# Mutating a minibinder at its target interface

The target is a UDP N-acetylglucosamine O-acyltransferase C-terminal domain-containing protein from Gemmatimonadota.

Target sequence: MGSGCLIMAYAHVAHDCILGDNVVISNAVNMGGHVDIKDGAIIGGLTAIHQFVKIGRHSFCGGASRVTQDIPPFVRVAGNPVKLYGLNTVGLARRKIPDSVVGSLRKAYQDLFQSDMNLGQALDKIELGGLTSEVEELVEFIRSSKRGVVT

Starting binder sequence: GHFPFDDDDDDRELYRIFQAFFEAFDEVVRAAEEAADRNGGGIDDDERERRFDDVEEPFYDVFFARFQ

Every structure and effect reported here is computed, not measured.

## 1. E49P+F52I+F59N+Y60F

Does this mutant gain or lose affinity compared with the incumbent (the best design so far, initially the starting binder)?

Prediction: It loses affinity. In the incumbent, binder Glu49 forms salt bridges with target Arg76 and Arg106, while the three aromatic rings cover target residues including Tyr85, Ile42 and Phe60. Binder Tyr60 also hydrogen-bonds to target Asn88. The mutant cannot be placed reliably, so lost packing and polar pairing are only plausible causes.

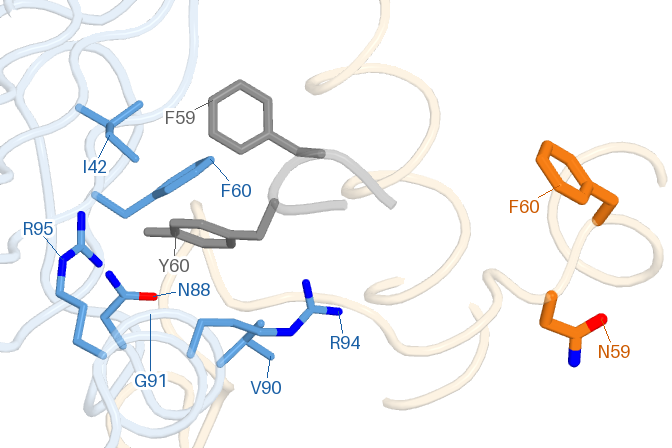
Y60F and F59N are overlaid on the incumbent's pose near target Ile42, Phe60 and Asn88, with old side chains gray, new ones orange and target residues blue. The close-ups each come from a single predicted structure, whose polar contacts are dashed; the text goes by what most predictions agree on, which may be fewer bonds.

## 2. F25L+E49Y+E57D+F59Y

Are these mutations deleterious to binding?

Prediction: Yes, deleterious. Binder Phe25 normally lies against target Phe60, Gly62, Arg76 and Ala78, which leucine may cover less fully. E49Y also removes a charge paired with two target arginines. With no dependable pose, no single mutation can be blamed.

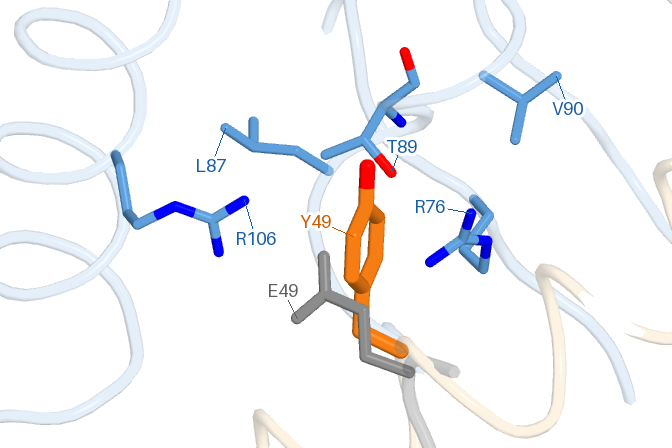
E49Y is overlaid on the incumbent's pose beside target Arg76 and Arg106.

## 3. F22N+F52W+D53E+E56N

Is this mutant going to bind the target worse?

Prediction: Yes, worse. F22N removes a ring resting on target Gly44, Phe60, Gly62 and Gly63, where the glycines leave backbone exposed for packing. E56N gives up a salt bridge to target Arg76. Either could matter, but the new contacts are uncertain.

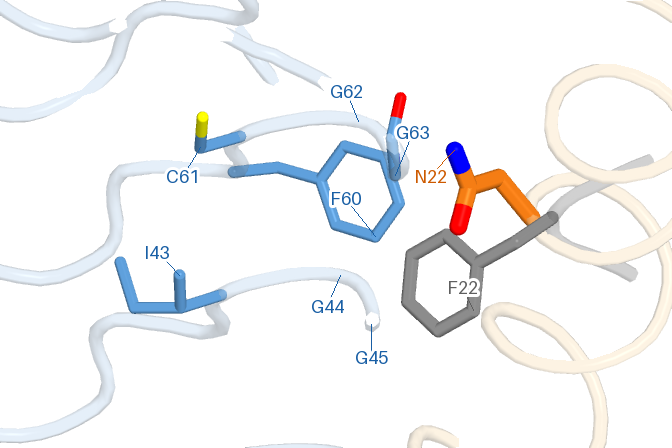
F22N is shown with target Gly44, Phe60, Gly62 and Gly63.

## 4. H2N+E49D+F52L+D53N

Would these mutations make a poorer binder?

Prediction: No, a better one. Binder Asp49 keeps the salt bridge to target Arg76 but not Arg106, and Leu52 touches target Arg76 and Tyr85 as phenylalanine does. D53N trades a salt bridge with target Arg76 for a hydrogen bond and loses its bond to target Thr89. Binder position 2 makes no lasting contact either way. These contacts do not explain the gain, but all four mutations carry forward.

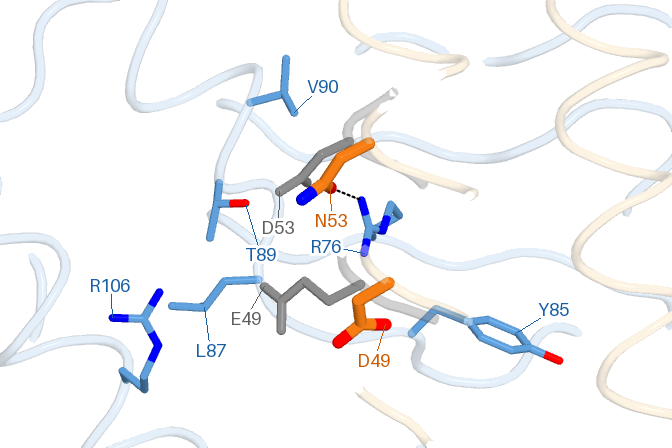
D53N and E49D are shown with target Arg76, Thr89, Val90 and Arg106.

## 5. F25Y+D49E+N53Q+E57R

Does this mutant gain or lose affinity against the incumbent?

Prediction: Neither; affinity is conserved. At target Arg76, binder Tyr25 gains a hydrogen bond, Gln53 loses one and Glu49 keeps the salt bridge. E57R replaces attraction to target Arg94 with a nearby like charge. Gains and losses may cancel, and the incumbent stays.

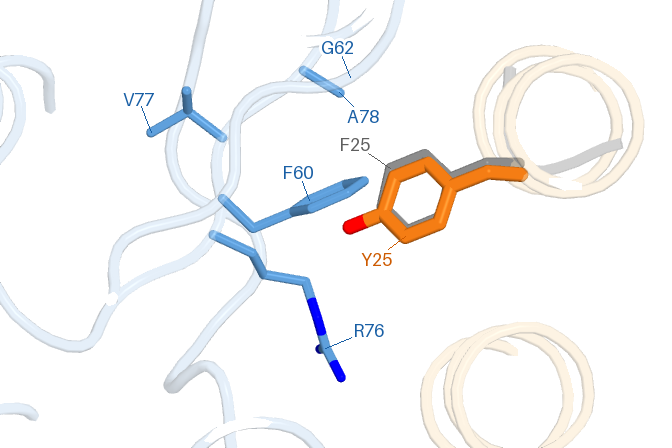
F25Y is shown with target Phe60, Gly62 and Arg76.

## 6. F22D

Is F22D deleterious to binding?

Prediction: Yes, deleterious. A small carboxylate replaces the ring covering target Phe60 and the neighboring glycines, and no reliable pose emerges. In this incumbent, the lost packing and the cost of burying a charge probably go uncompensated.

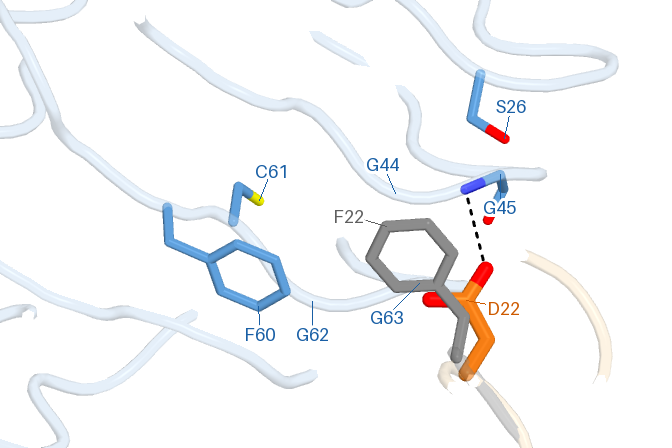
F22D is shown with target Gly44, Gly45 and Phe60.

## 7. R48D+L52V+F64W

Will this mutant bind worse than the incumbent?

Prediction: Yes, far worse. Binder Arg48 and Leu52 both lean on target Tyr85, and binder Phe64 on target Arg94. Shortening the first two may uncover the tyrosine, while tryptophan may crowd the arginine, though the mutant's placement is too uncertain to tell.

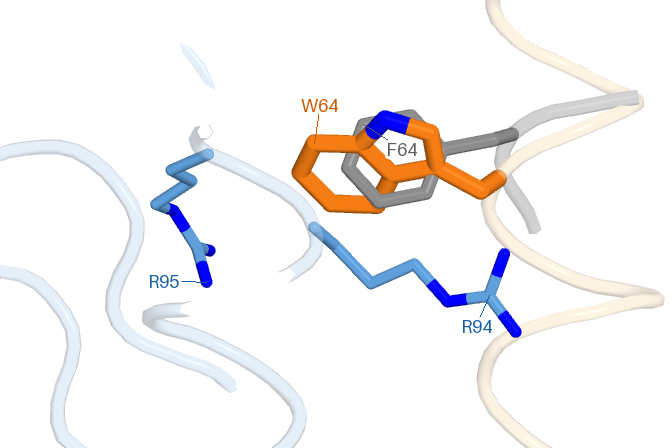
F64W is shown with target Arg94 and Arg95.

## 8. F18W+F25L+L52Y+E57D

Suppose these mutations were present: would the binder be poorer?

Prediction: Yes, much poorer. Bulkier rings replace binder Phe18, on target Leu6 and Met8, and binder Leu52, on target Arg76 and Tyr85. Crowding is possible, but the new contacts are unresolved. F25L and E57D recur from mutant 2, again without being isolated.

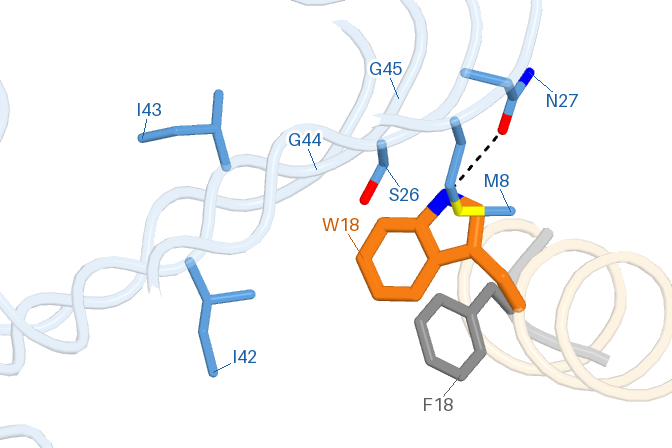
F18W is shown with target Met8, Asn27 and Ile42.

## 9. L14Y+E56F+Y60D+F64L

Does this mutant gain or lose affinity?

Prediction: It loses a great deal. Binder Tyr60 spans target Ile42, Val90, Gly91 and Arg94 and hydrogen-bonds to target Asn88. Aspartate seems too short and polar to do the same. Without a trustworthy pose, the other three mutations also remain suspects.

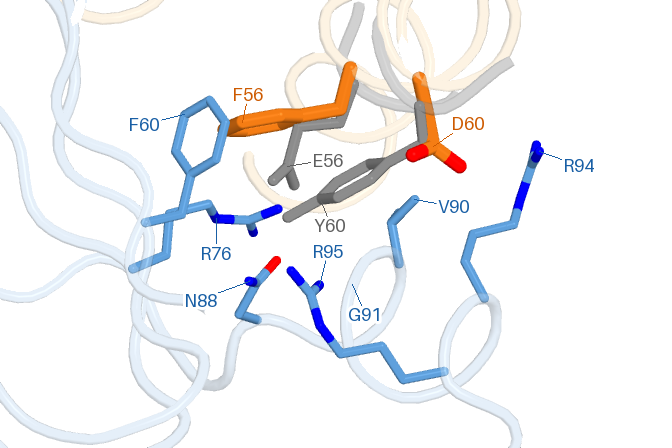
Y60D and E56F are overlaid on the incumbent's pose near target Phe60, Arg76, Asn88 and Val90.

## 10. Y15F+E56D+E57Y+F63L

Is this combination deleterious to binding?

Prediction: No, it is neutral. Binder Asp56 still pairs with target Arg76 but no longer reaches target Phe60. Binder Tyr57 replaces polar bonds to target Arg94 with packing, Phe15 adds contact with target Met8, and Leu63 stays on target Val24. New packing may offset the losses. The incumbent stays.

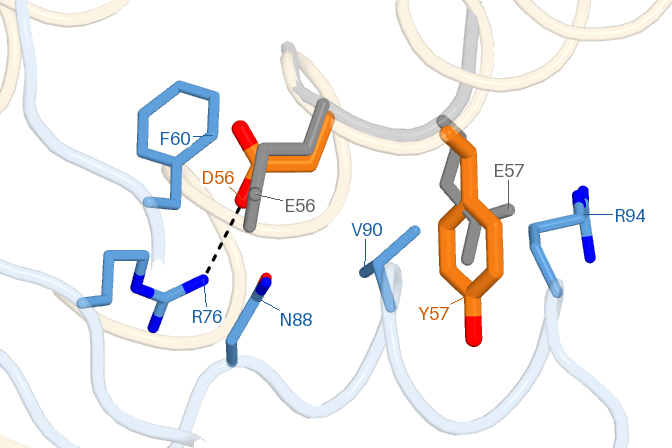
E56D and E57Y are shown with target Phe60, Arg76, Val90 and Arg94.

## 11. G1S+F22D+V29I+E56L

Is this mutant going to bind worse?

Prediction: No, better. Binder Asp22 covers less than phenylalanine but touches target Gly44 and hydrogen-bonds to the backbone of target Gly45. Binder Leu56 loses a salt bridge yet lies against target Phe60, Arg76 and Val90. Binder Ile29 keeps valine's contacts with target Ala78 and Tyr85, and position 1 still has no stable partner.

F22D alone is unfavorable in mutant 6, so context matters. Perhaps removing the charge of binder Glu56 makes another acid near target Phe60 tolerable, while leucine supplies nonpolar cover. All four mutations carry forward.

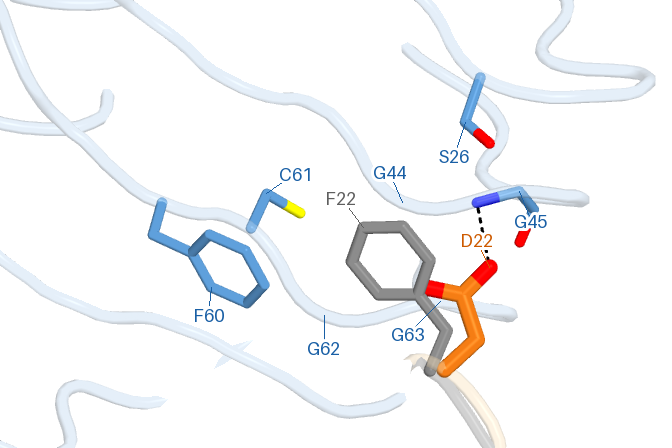
F22D is shown with target Gly44, Gly45, Phe60 and Gly63.

## 12. I29F+N53F+F59V

Would these mutations leave a poorer binder?

Prediction: Yes, a far poorer one. N53F removes a side chain that hydrogen-bonds to target Arg76, I29F adds bulk by target Ala78 and Tyr85, and F59V shrinks the cover over target Ile42 and Phe60. No convincing pose distinguishes these possible causes.

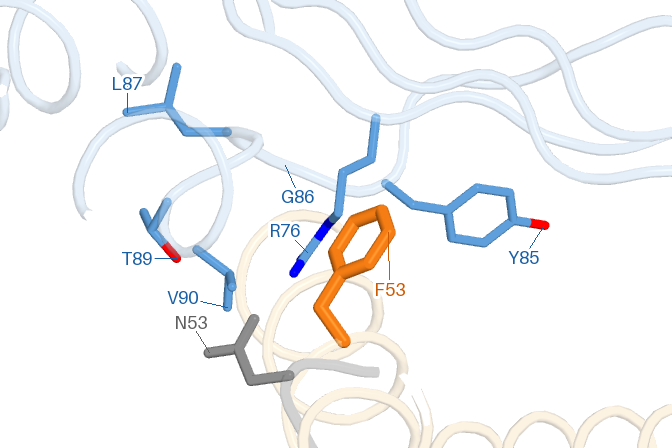
N53F is overlaid on the incumbent's pose near target Arg76, Thr89 and Val90.

## 13. F63L

Does the F63L mutant gain or lose affinity?

Prediction: It gains affinity. Leucine meets target Val24, as phenylalanine does. Elsewhere, binder Tyr15 reaches target Tyr10 and binder Glu57 gains a salt bridge and backbone hydrogen bond with target Arg94, while binder Leu56 leaves target Arg76. The smaller side chain may let the helices settle differently in this background, although mutant 10 includes it without a net gain. F63L carries forward.

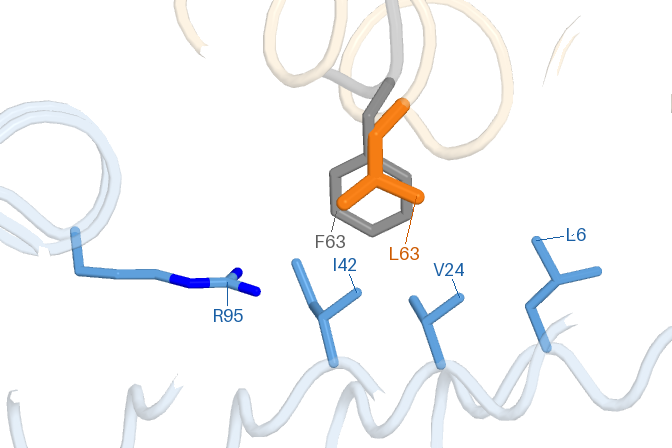
F63L is shown with target Leu6, Val24 and Ile42.

## 14. D22R+F25H+I29S+E33V

Are these mutations deleterious to binding?

Prediction: Yes, severely so. Arginine replaces the acid bonded to target Gly45, and binder positions 25 and 29 become more polar opposite target Phe60 and Tyr85. E33V removes a salt bridge to target Lys83 and a hydrogen bond to target Tyr85. The first helix probably loses several anchors, though its new position is uncertain.

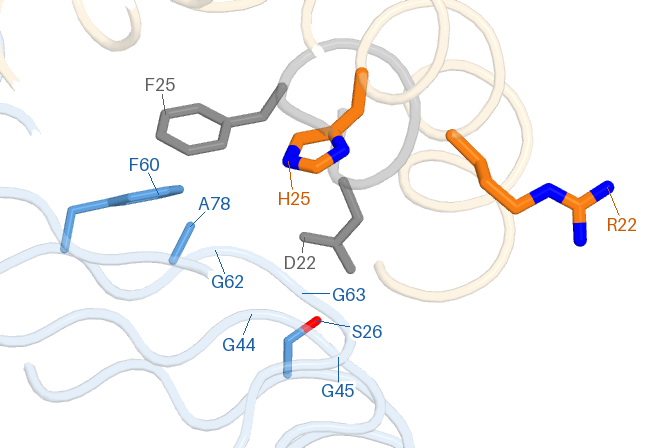
D22R and F25H are overlaid on the incumbent's pose near target Gly45, Phe60 and Gly62.

## 15. Y15G+I29V+R48L+E57D

Will this mutant bind the target worse?

Prediction: No, about equally. Binder Gly15 gives up tyrosine's contacts with target Ala9 and Tyr10 and only grazes target Met8 and Asn27. Binder Val29 loses target Ala78, while Asp57 preserves the bonds to target Arg94. R48L removes a like charge beside target Arg76, which may compensate. The incumbent stays.

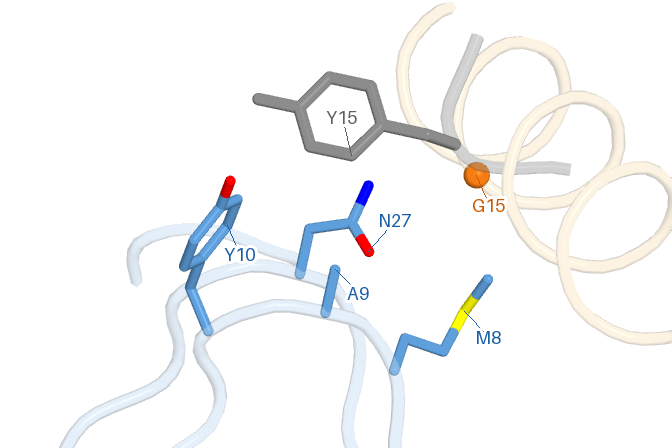
Y15G is shown with target Met8, Ala9, Tyr10 and Asn27.

## 16. Y15G+Q19D+D26N

Suppose these mutations were present: would binding be poorer?

Prediction: No, better. Binder Gly15 loses the ring's packing but retains a backbone hydrogen bond to target Asn27. Binder Asp19 hydrogen-bonds to that same residue, which glutamine only brushes. Binder Asn26 bonds to the backbone of target Gly63, whereas aspartate has no lasting contact. The added bonds plausibly explain the gain, though neither is tested alone. All three mutations carry forward.

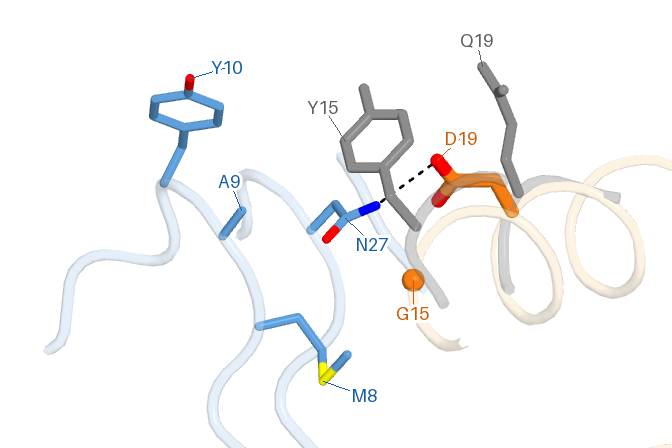
Y15G and Q19D are shown with target Tyr10 and Asn27.

## The resulting design

Mutant 16 is the overall best, predicted to bind far better than the starting binder, with a confidently modelled interface.

Final sequence: SNFPFDDDDDDRELGRIFDAFDEAFNEVIRAAEEAADRNGGGIDDDERDRRLNDVLEPFYDVLFARFQ

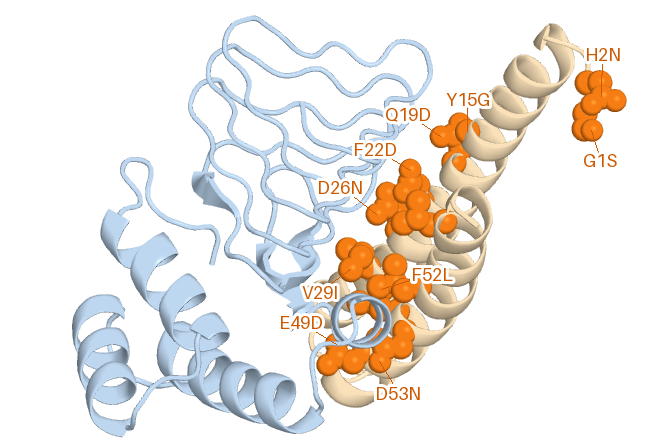
The final complex shows the target in pale blue and the binder in pale orange, with side chains that differ from the start as orange spheres.

## What this target wants from a binder

The predictions favor a broad hydrophobic face. Binder Phe25, Leu56 and Phe59 surround target Phe60, and binder Tyr60 combines packing on target Ile42 and Val90 with a hydrogen bond to target Asn88. Binder Phe18 and Phe67 cover target Leu6. Medium aliphatic side chains suit binder positions 29, 52 and 63, with Leu63 the only improvement shown in isolation.

Around that face, they favor short polar side chains: binder Asp19 for target Asn27, and binder Asp22 and Asn26 for the target's exposed glycine backbone. Asp22 is conditional, unfavorable alone but accepted alongside G1S+V29I+E56L. Acids at binder positions 33 and 49 meet target Lys83 and Arg76, and those at 57 and 61 meet target Arg94. Not every salt bridge is needed, since binder Asn53 and Leu56 both replace acids, and positions 15 and 57 tolerate varied side chains.

The predictions disfavor combinations that make binder positions 25, 59 or 60 small, or that add large rings at 29, 52 or 53. These warnings come from grouped mutations, so none establishes the cost of a single change.